# Mutations in a minibinder against a Pseudomonadota cytochrome P450

The target was a cytochrome P450 from Pseudomonadota, possibly a single domain of it.

Target sequence: MNELEEVKTCEAQLRLAMLSSDVEGLSALIDEGLVFTGPDGSVLGKAQDLSAHQSGLLKLERLDVLSCDLHRVENMVFTTTKAKLVGRFGDMRIDGIHAYTRLWSRASGQWQVVAGQVGRIA

Starting minibinder sequence: SREELKKIFSQAKTPEELLEKAKEEFRKRGKEAFVEIAEVLLEVAKERFNDPESLAMIAEFLLSYLHI

Predicted structure:
């Protein structure tokens, strides 16, 4: 089985879940131990991601993937995804290009995001 | 508490200062407080700095903390 193809499918599933605020779909794709590093070195996790969608604080209208590069690291897959995000955070507009770094692991029996970081590039 | 956060954030004179106060409170209170901090931050920002550029900067700041 091609692990890179599987993770590419998982990246696409993650995109659709984010667009529809599908909390159950997101929960299936995100590891309970998610380590997501913020710009000040703070670490957030799965609960904060799910809460942002579940509460309606974050709503995405568009998530257009501009590029997605995949790299095998042992039995894990490292991805870099550039995407245009359009939506709102609370009442405030989001409209920009972001680069997400994600580490995917199959240790749980399914591909799940175990770590990541993001930066705004435009 | 939300009242305490609102008092702290209302002391900021610029959007940059507001973000610095938000970063400090996030570090002090931890990740479980993220949604509460974000909600109060957005409320104060809208009341105090209601220009599109400042609001976009604040939204971008908050977005950078989430994997989504």
């Amino acid at each position: 089985m091609n692990e890179l193809e599987e993770v590419k499918t998982c990246e696409a599933q993650l995109r659709l879940a984010m667009l529809s605020s599908d909390v159950e779909g997101l929960s299936a794709l995100i590891d309970e131990g998610l380590v997501f590093t913020g710009p000040d070195g703070s670490v957030l996790g799965k609960a904060q991601d799910l809460s942002a969608h579940q509460s309606g604080l974050l709503k995405l209208e568009r998530l257009d993937v501009l590029s997605c590069d995949l790299h095998r690291v042992e039995n894990m897959v490292f991805t870099t995804t550039k995407a245009k995000l359009v939506g709102r955070f609370g009442d405030m507009r989001i409209d920009g290009i972001h680069a997400y770094t994600r580490l995917w692991s199959r240790a749980s029996g399914q591909w799940q995001v175990v770590a990541g970081q993001v930066g705004r590039i435009a | 508490s939300r009242e305490e956060l609102k008092k702290i954030f209302s002391q900021a004179k610029t959007p940059e200062e507001l973000l610095e106060k938000a970063k400090e409170e996030f570090r002090k209170r931890g990740k479980e407080a993220f949604v509460e901090i974000a909600e109060v931050l957005l409320e104060v920002a809208k009341e105090r700095f209601n220009d599109p550029e400042s609001l976009a900067m604040i939204a971008e700041f908050l977005l950078s903390y989430l994997h989504i």

All structures and binding effects described here were computed, and none was measured in a laboratory.

## I68V

With the starting design as the reference, I68V gave a poorer predicted binder and was dropped. The binder's C-terminal Ile68 had rested against target Met18 and made a backbone hydrogen bond to Asp49. Valine, one carbon shorter, lay instead against His53 and Leu58, its backbone bonded to Tyr100. Binder Arg27 also lost its salt bridge to target Asp40. The smaller side chain apparently let the tail settle elsewhere.

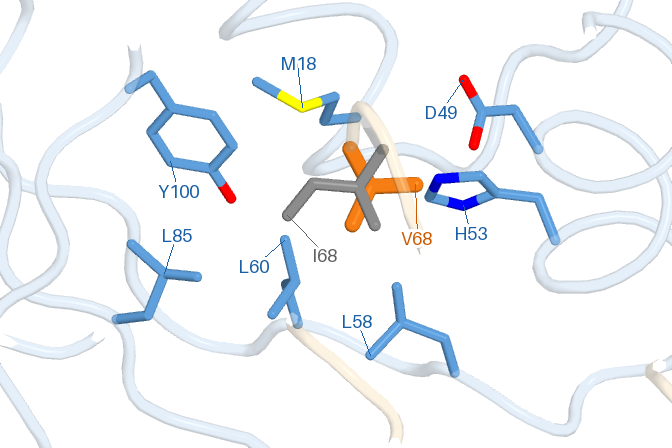
I68V near target Met18, Asp49, His53 and Tyr100, with the old side chain gray, the new one orange and target residues blue. Each close-up shows one of several predicted models, with close polar atoms joined by dashes; the description keeps to bonds found in a majority of the models.

## L66V

L66V left predicted binding about level, and the reference stayed. In the binder's terminal loop, valine kept leucine's contacts with target Ala52 and Phe89 and added Gln48. Binder His67 gained contacts with target Met18, Leu85 and Tyr100, but the Arg27 salt bridge went, as did binder Lys31's contact with target Leu44 and binder Leu63's with Phe89. Gains and losses may have cancelled.

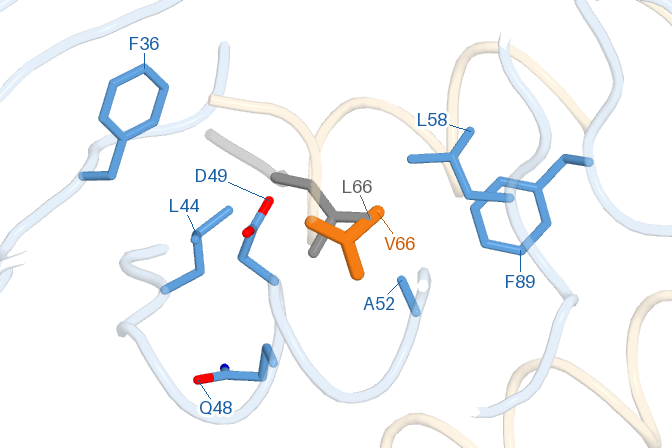
L66V with target Gln48, Ala52 and Phe89.

## F26W

The F26W mutant was less likely to bind, by the model, and was set aside. Phe26, in the binder's second helix, had made no consistent contact with the target, yet with tryptophan the complex could not be placed reliably. The larger ring may have disturbed the binder's own packing, though the contacts offered no explanation.

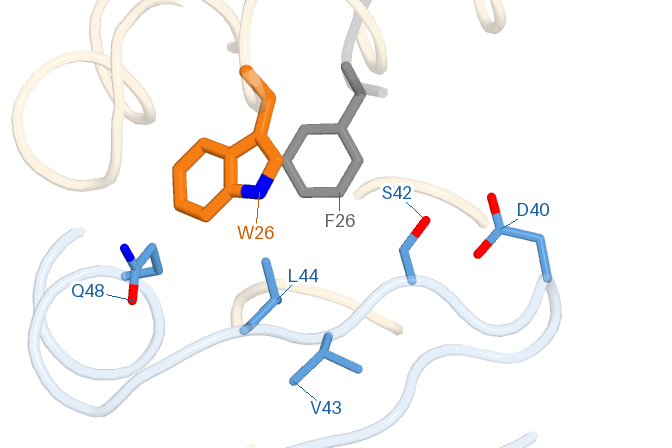
F26W with target Asp40, Val43, Leu44 and Gln48.

## L55F

L55F made a poorer predicted binder and was not kept. Leu55, in the binder's fourth helix, had leaned on Met92 in a target strand. With phenylalanine, the model found no dependable arrangement of the two proteins. Aromatic rings often pair well with methionine, but this position may have lacked room for one.

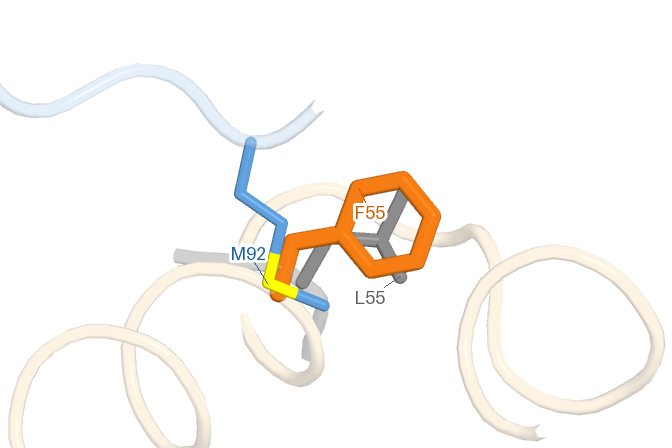
L55F beside target Met92.

## L66T

With L66T the modelled interface improved greatly, and this mutant became the reference. Binder Leu66 had sat against target Ala52 and Phe89, whereas threonine only grazed Phe36, Asp49, Ala52, Leu58 and Val118. Binder Ala59 gained a contact with target Met92, while binder Leu63 lost target Phe89 and binder His67 lost target Ile30.

These contacts did not account for so large a gain. Valine has nearly the same shape as threonine and had made no difference, so the hydroxyl group probably mattered, perhaps by favoring a different conformation of the tail.

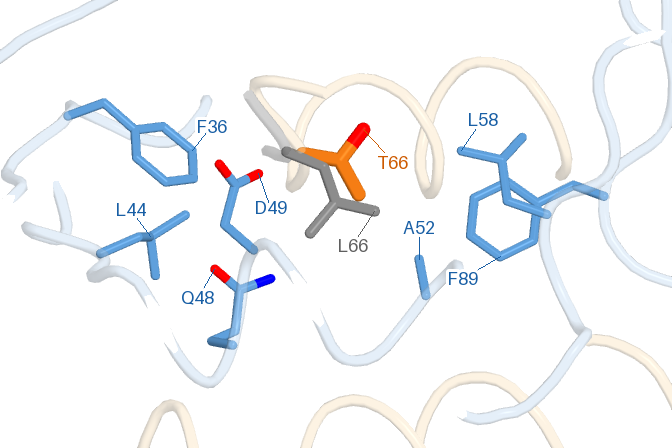
L66T with target Phe36, Asp49, Ala52, Leu58 and Phe89.

## H67S

H67S was far less likely to bind than the L66T reference, by the model, and was discarded. His67, in the binder's terminal loop, had contacted target Phe36, Val113 and Gly116 and hydrogen-bonded to Asp49 and Arg102. Serine made only a hydrogen bond to Tyr100, and the contact between binder Ile68 and target Leu50 was among other losses. Histidine's ring can donate and accept hydrogen bonds while offering a flat packing surface, a combination that seemed to suit this mixed polar and nonpolar site.

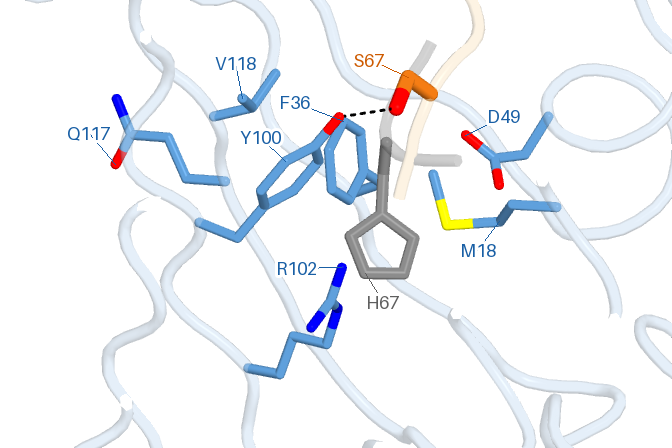
H67S with target Phe36, Asp49, Tyr100 and Arg102.

## I68V in the L66T background

Here I68V gave a much poorer predicted binder and was again dropped. In this reference, binder Ile68 nestled among target Leu14, Met18, Leu26, Ile30, Asp49, Leu50 and His53, with backbone hydrogen bonds to Asp49 and His53. Valine shifted toward Leu34 and Phe36, giving up Met18, Leu26, Leu50 and His53, and its backbone bonded to Asp49 and Arg102. Binder Glu60 lost its salt bridge to target Arg120. In both backgrounds, isoleucine's extra carbon appeared to help seat the tail against Met18.

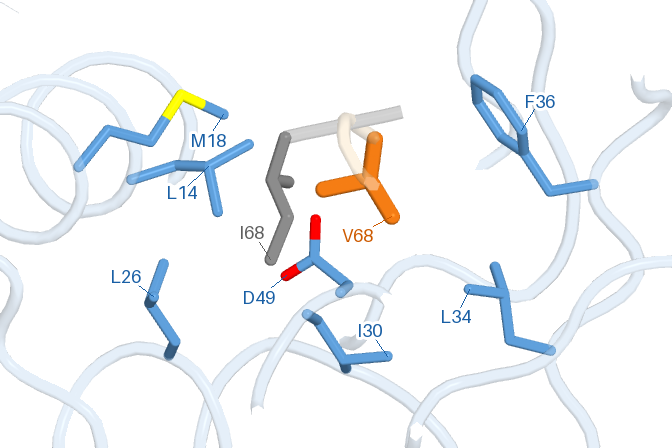
I68V with target Leu14, Met18, Leu26, Ile30, Leu34 and Phe36.

## L63A

The modelled interface deteriorated sharply with L63A, which was rejected. From the binder's fourth helix, Leu63 had reached target Leu58, Ile94 and His98. The alanine mutant had no trustworthy docked structure. A lone methyl group could hardly span these strand residues, so the mutation probably removed a hydrophobic anchor.

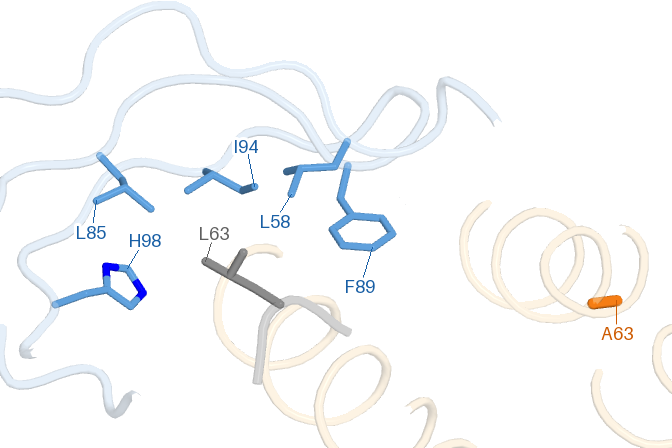
L63A laid onto the reference pose, with target Leu58, Ile94 and His98.

## K31G

K31G produced a far poorer predicted binder, and lysine stayed. Lys31, in the loop between the binder's second and third helices, had lain against target Leu44 and Gln48, whereas glycine merely brushed Gln48. Despite new contacts at binder Thr66 and Ile68, His67 lost hydrogen bonds to target Asp49 and Arg102. Lysine's long hydrocarbon stem probably served as packing surface, and glycine may also have loosened the loop.

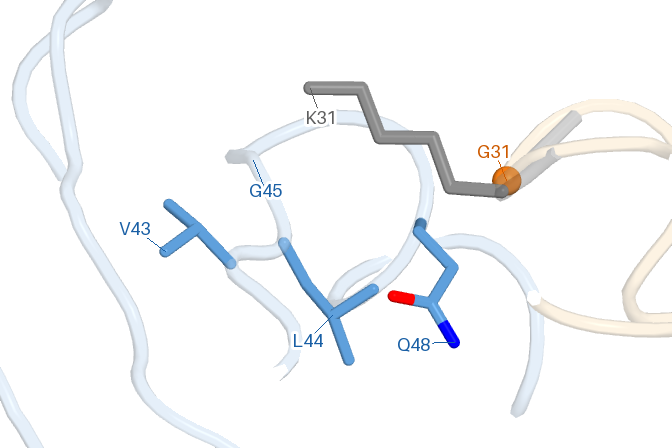
K31G with target Leu44 and Gln48.

## A56N

By the model, A56N was much less likely to bind, so it was not carried forward. Ala56, in the binder's fourth helix, had no regular partner on the target, and asparagine made only glancing contact with target Arg93 and Arg120. Little in the contacts explained the drop. Asparagine favors helices less than alanine does and may have unsettled this one.

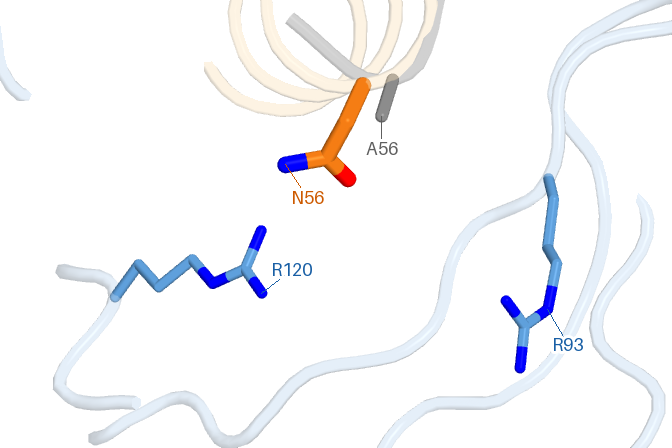
A56N near target Arg93 and Arg120.

## I68K

With I68K the modelled interface deteriorated severely, and isoleucine was retained. The binder's last side chain had occupied the largely hydrophobic pocket around target Leu14, Met18, Leu26 and Ile30. With lysine, the binder's placement became uncertain. Burying a charge among those residues would probably be costly, even with target Asp49 nearby.

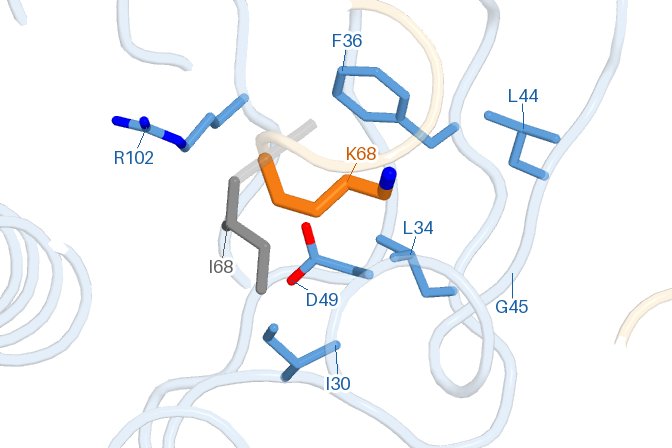
I68K with target Ile30, Leu34, Phe36, Asp49 and Arg102.

## V35T

V35T was a much poorer predicted binder and was set aside. Val35, in the binder's third helix, had pressed against Ser51 and Ser55 on a target helix, but threonine held no lasting contact. Binder Phe34 picked up Ser51, while binder Tyr65 lost its backbone hydrogen bond to target Gln48, among other changes. Although serines are polar, this surface seemed to prefer a methyl group to a hydroxyl.

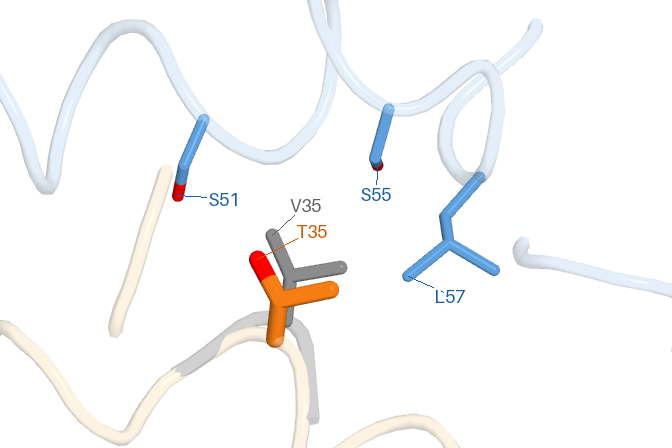
V35T with target Ser51, Ser55 and Leu57.

## Y65F

The Y65F mutant was far less likely to bind, by the model, and was abandoned. Tyr65, at the end of the binder's fourth helix, had contacted target Pro39, Asp40 and Leu44, with a backbone hydrogen bond to Gln48. Removing its hydroxyl left the binding mode unresolved. Tyr65 had hydrogen-bonded to Asp40 in the starting design, so a polar tip may suit this spot, although that bond was not evident in the reference.

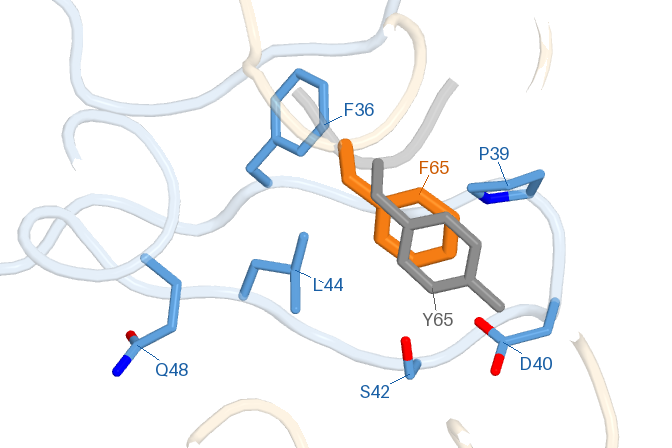
Y65F with target Pro39, Asp40, Leu44 and Gln48.

## K46I

K46I caused a large deterioration of the modelled interface and was not adopted. Lys46, in the binder's third helix, had formed a salt bridge with Asp91 in a target loop. Isoleucine only skimmed Asp91 and Met92. Binder Leu63 regained target Phe89, but this apparently could not make up for the lost charge pair.

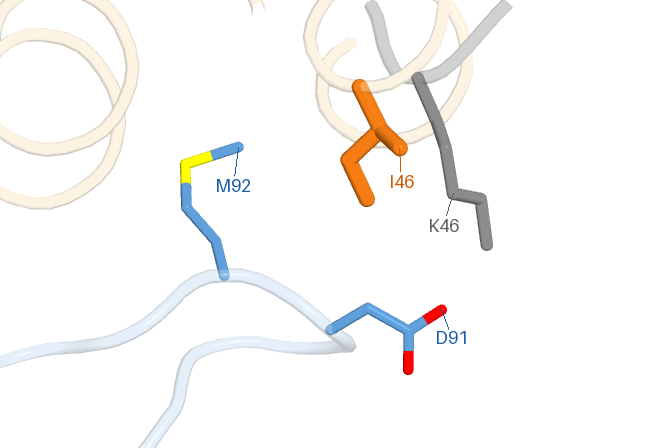
K46I with target Asp91 and Met92.

## R27K

R27K gave a far poorer predicted binder, so arginine remained. Arg27, in the binder's second helix, had only a faint contact with target Asp40 in this reference, and lysine had no consistent one. Binder Thr66 and His67 found new contacts, but Tyr65 and His67 lost hydrogen bonds to target Gln48 and Asp49, respectively. Since the charge was preserved, arginine's reach may have mattered, although so weak a contact hardly explained the effect.

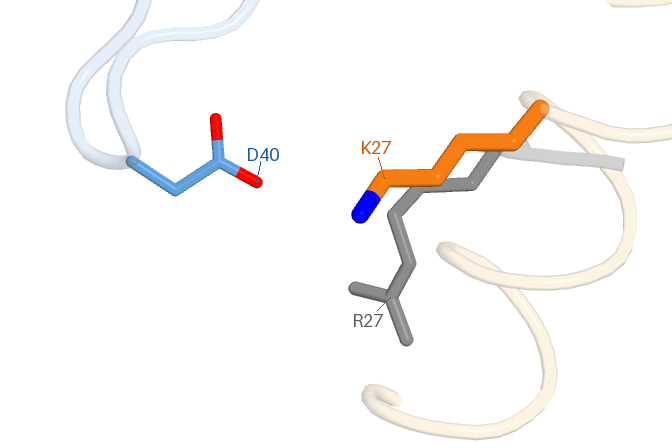
R27K near target Asp40.

## A59K

By the model, A59K was much less likely to bind, and it was rejected. Ala59, in the binder's fourth helix, had fitted against target Met92. With lysine, no convincing complex emerged. A long, charged side chain probably could not be accommodated where a methyl group had let the helix approach closely.

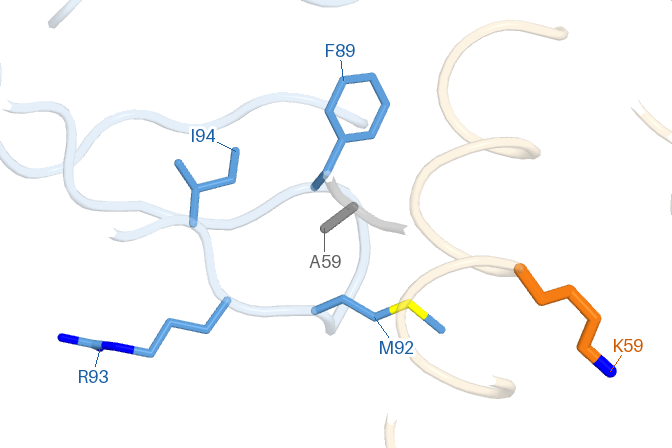
A59K laid onto the reference pose, with target Phe89, Met92, Arg93 and Ile94.

## I68Y

The modelled interface deteriorated markedly with I68Y, and the reference stood. Where binder Ile68 had filled the pocket lined by target Leu26, Ile30, Leu50 and His53, tyrosine left the model unsure how the proteins met. Its ring was probably too bulky. Together with valine and lysine, it suggested a site selective for both size and nonpolar character.

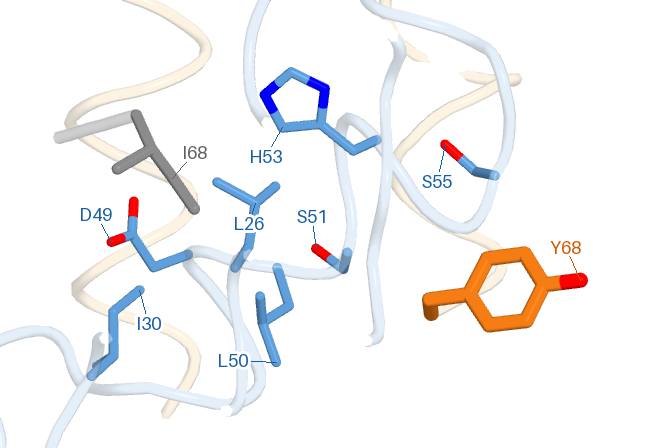
I68Y laid onto the reference pose, with target Leu26, Ile30, Leu50 and His53.

## L55N

L55N made a better predicted binder, and L55N/L66T became the reference. Asparagine kept leucine's contact with target Met92, and binder Leu63 and Thr66 both gained contacts with target Phe89. Phenylalanine had fared worse here in the starting design, so a compact side chain at position 55 may have let the fourth helix settle closer to Phe89. Whether the amide's polarity also helped was unclear.

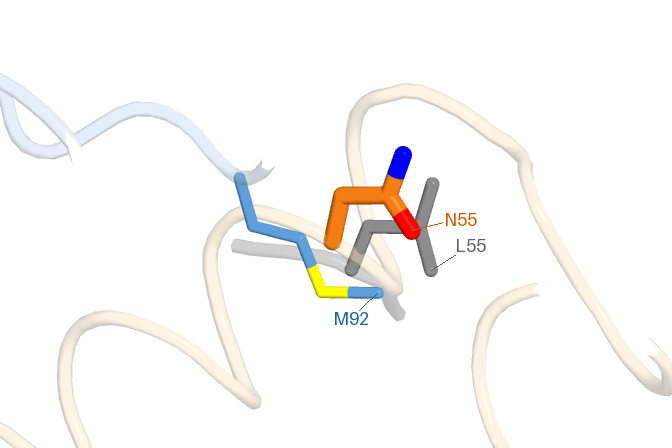
L55N beside target Met92.

## V35T in the L55N/L66T background

In this setting V35T was less likely to bind, by the model, and valine was kept. Binder Val35 had rested on target Ser51 and Ser55, whereas threonine just brushed these and Leu57. Binder His67 also lost its contact with target Gly116. The penalty was milder than before, but again pointed to a preference for a nonpolar side chain.

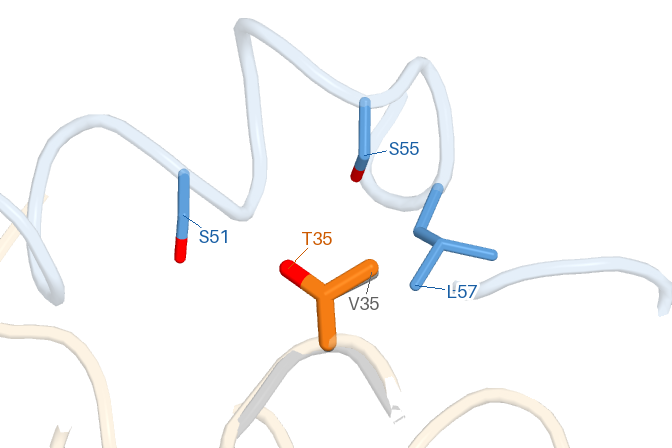
V35T with target Ser51, Ser55 and Leu57.

## The resulting design

The best design was L55N/L66T, a far better predicted binder than the starting design, with a confidently modelled interface.

Its sequence: SREELKKIFSQAKTPEELLEKAKEEFRKRGKEAFVEIAEVLLEVAKERFNDPESNAMIAEFLLSYTHI

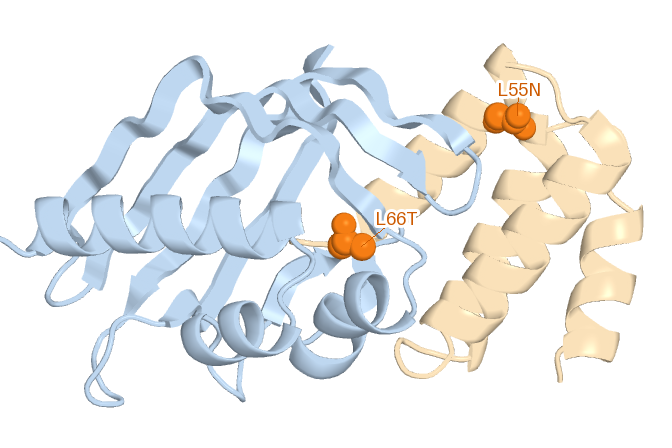
The whole final complex, with the target pale blue, the binder pale orange and the side chains that differ from the start as orange spheres.

## What the predictions favored for this target

Much of the modelled interface rested on the binder's fourth helix and tail. The predictions favored isoleucine at 68 for the target's pocket around Leu14, Met18, Leu26 and Ile30, and histidine at 67 to hydrogen-bond with Asp49 and Arg102. They preferred threonine to leucine or valine at 66, tyrosine at 65 beside target Pro39 and Asp40, and a substantial hydrophobic side chain at 63 against target Leu58, Phe89 and Ile94.

Near target Met92, compact residues did best, with asparagine at binder position 55 and alanine at 59. Elsewhere, the model favored lysine at 46 for target Asp91, lysine at 31 along target Leu44 and Gln48, and valine at 35 against target Ser51 and Ser55. Binder Phe34, Leu42 and Leu62 surrounded target Phe89, and binder Glu60 paired with target Arg120, but these positions were never mutated.

The predictions argued against shrinking, enlarging or charging residue 68, trimming 31, 63 or 67, adding bulk at 55 or 59, removing the hydroxyl at 65 or the charge at 46, and making 35 polar. They also favored keeping binder Phe26, Arg27 and Ala56, where mutations lowered predicted binding despite little direct contact with the target.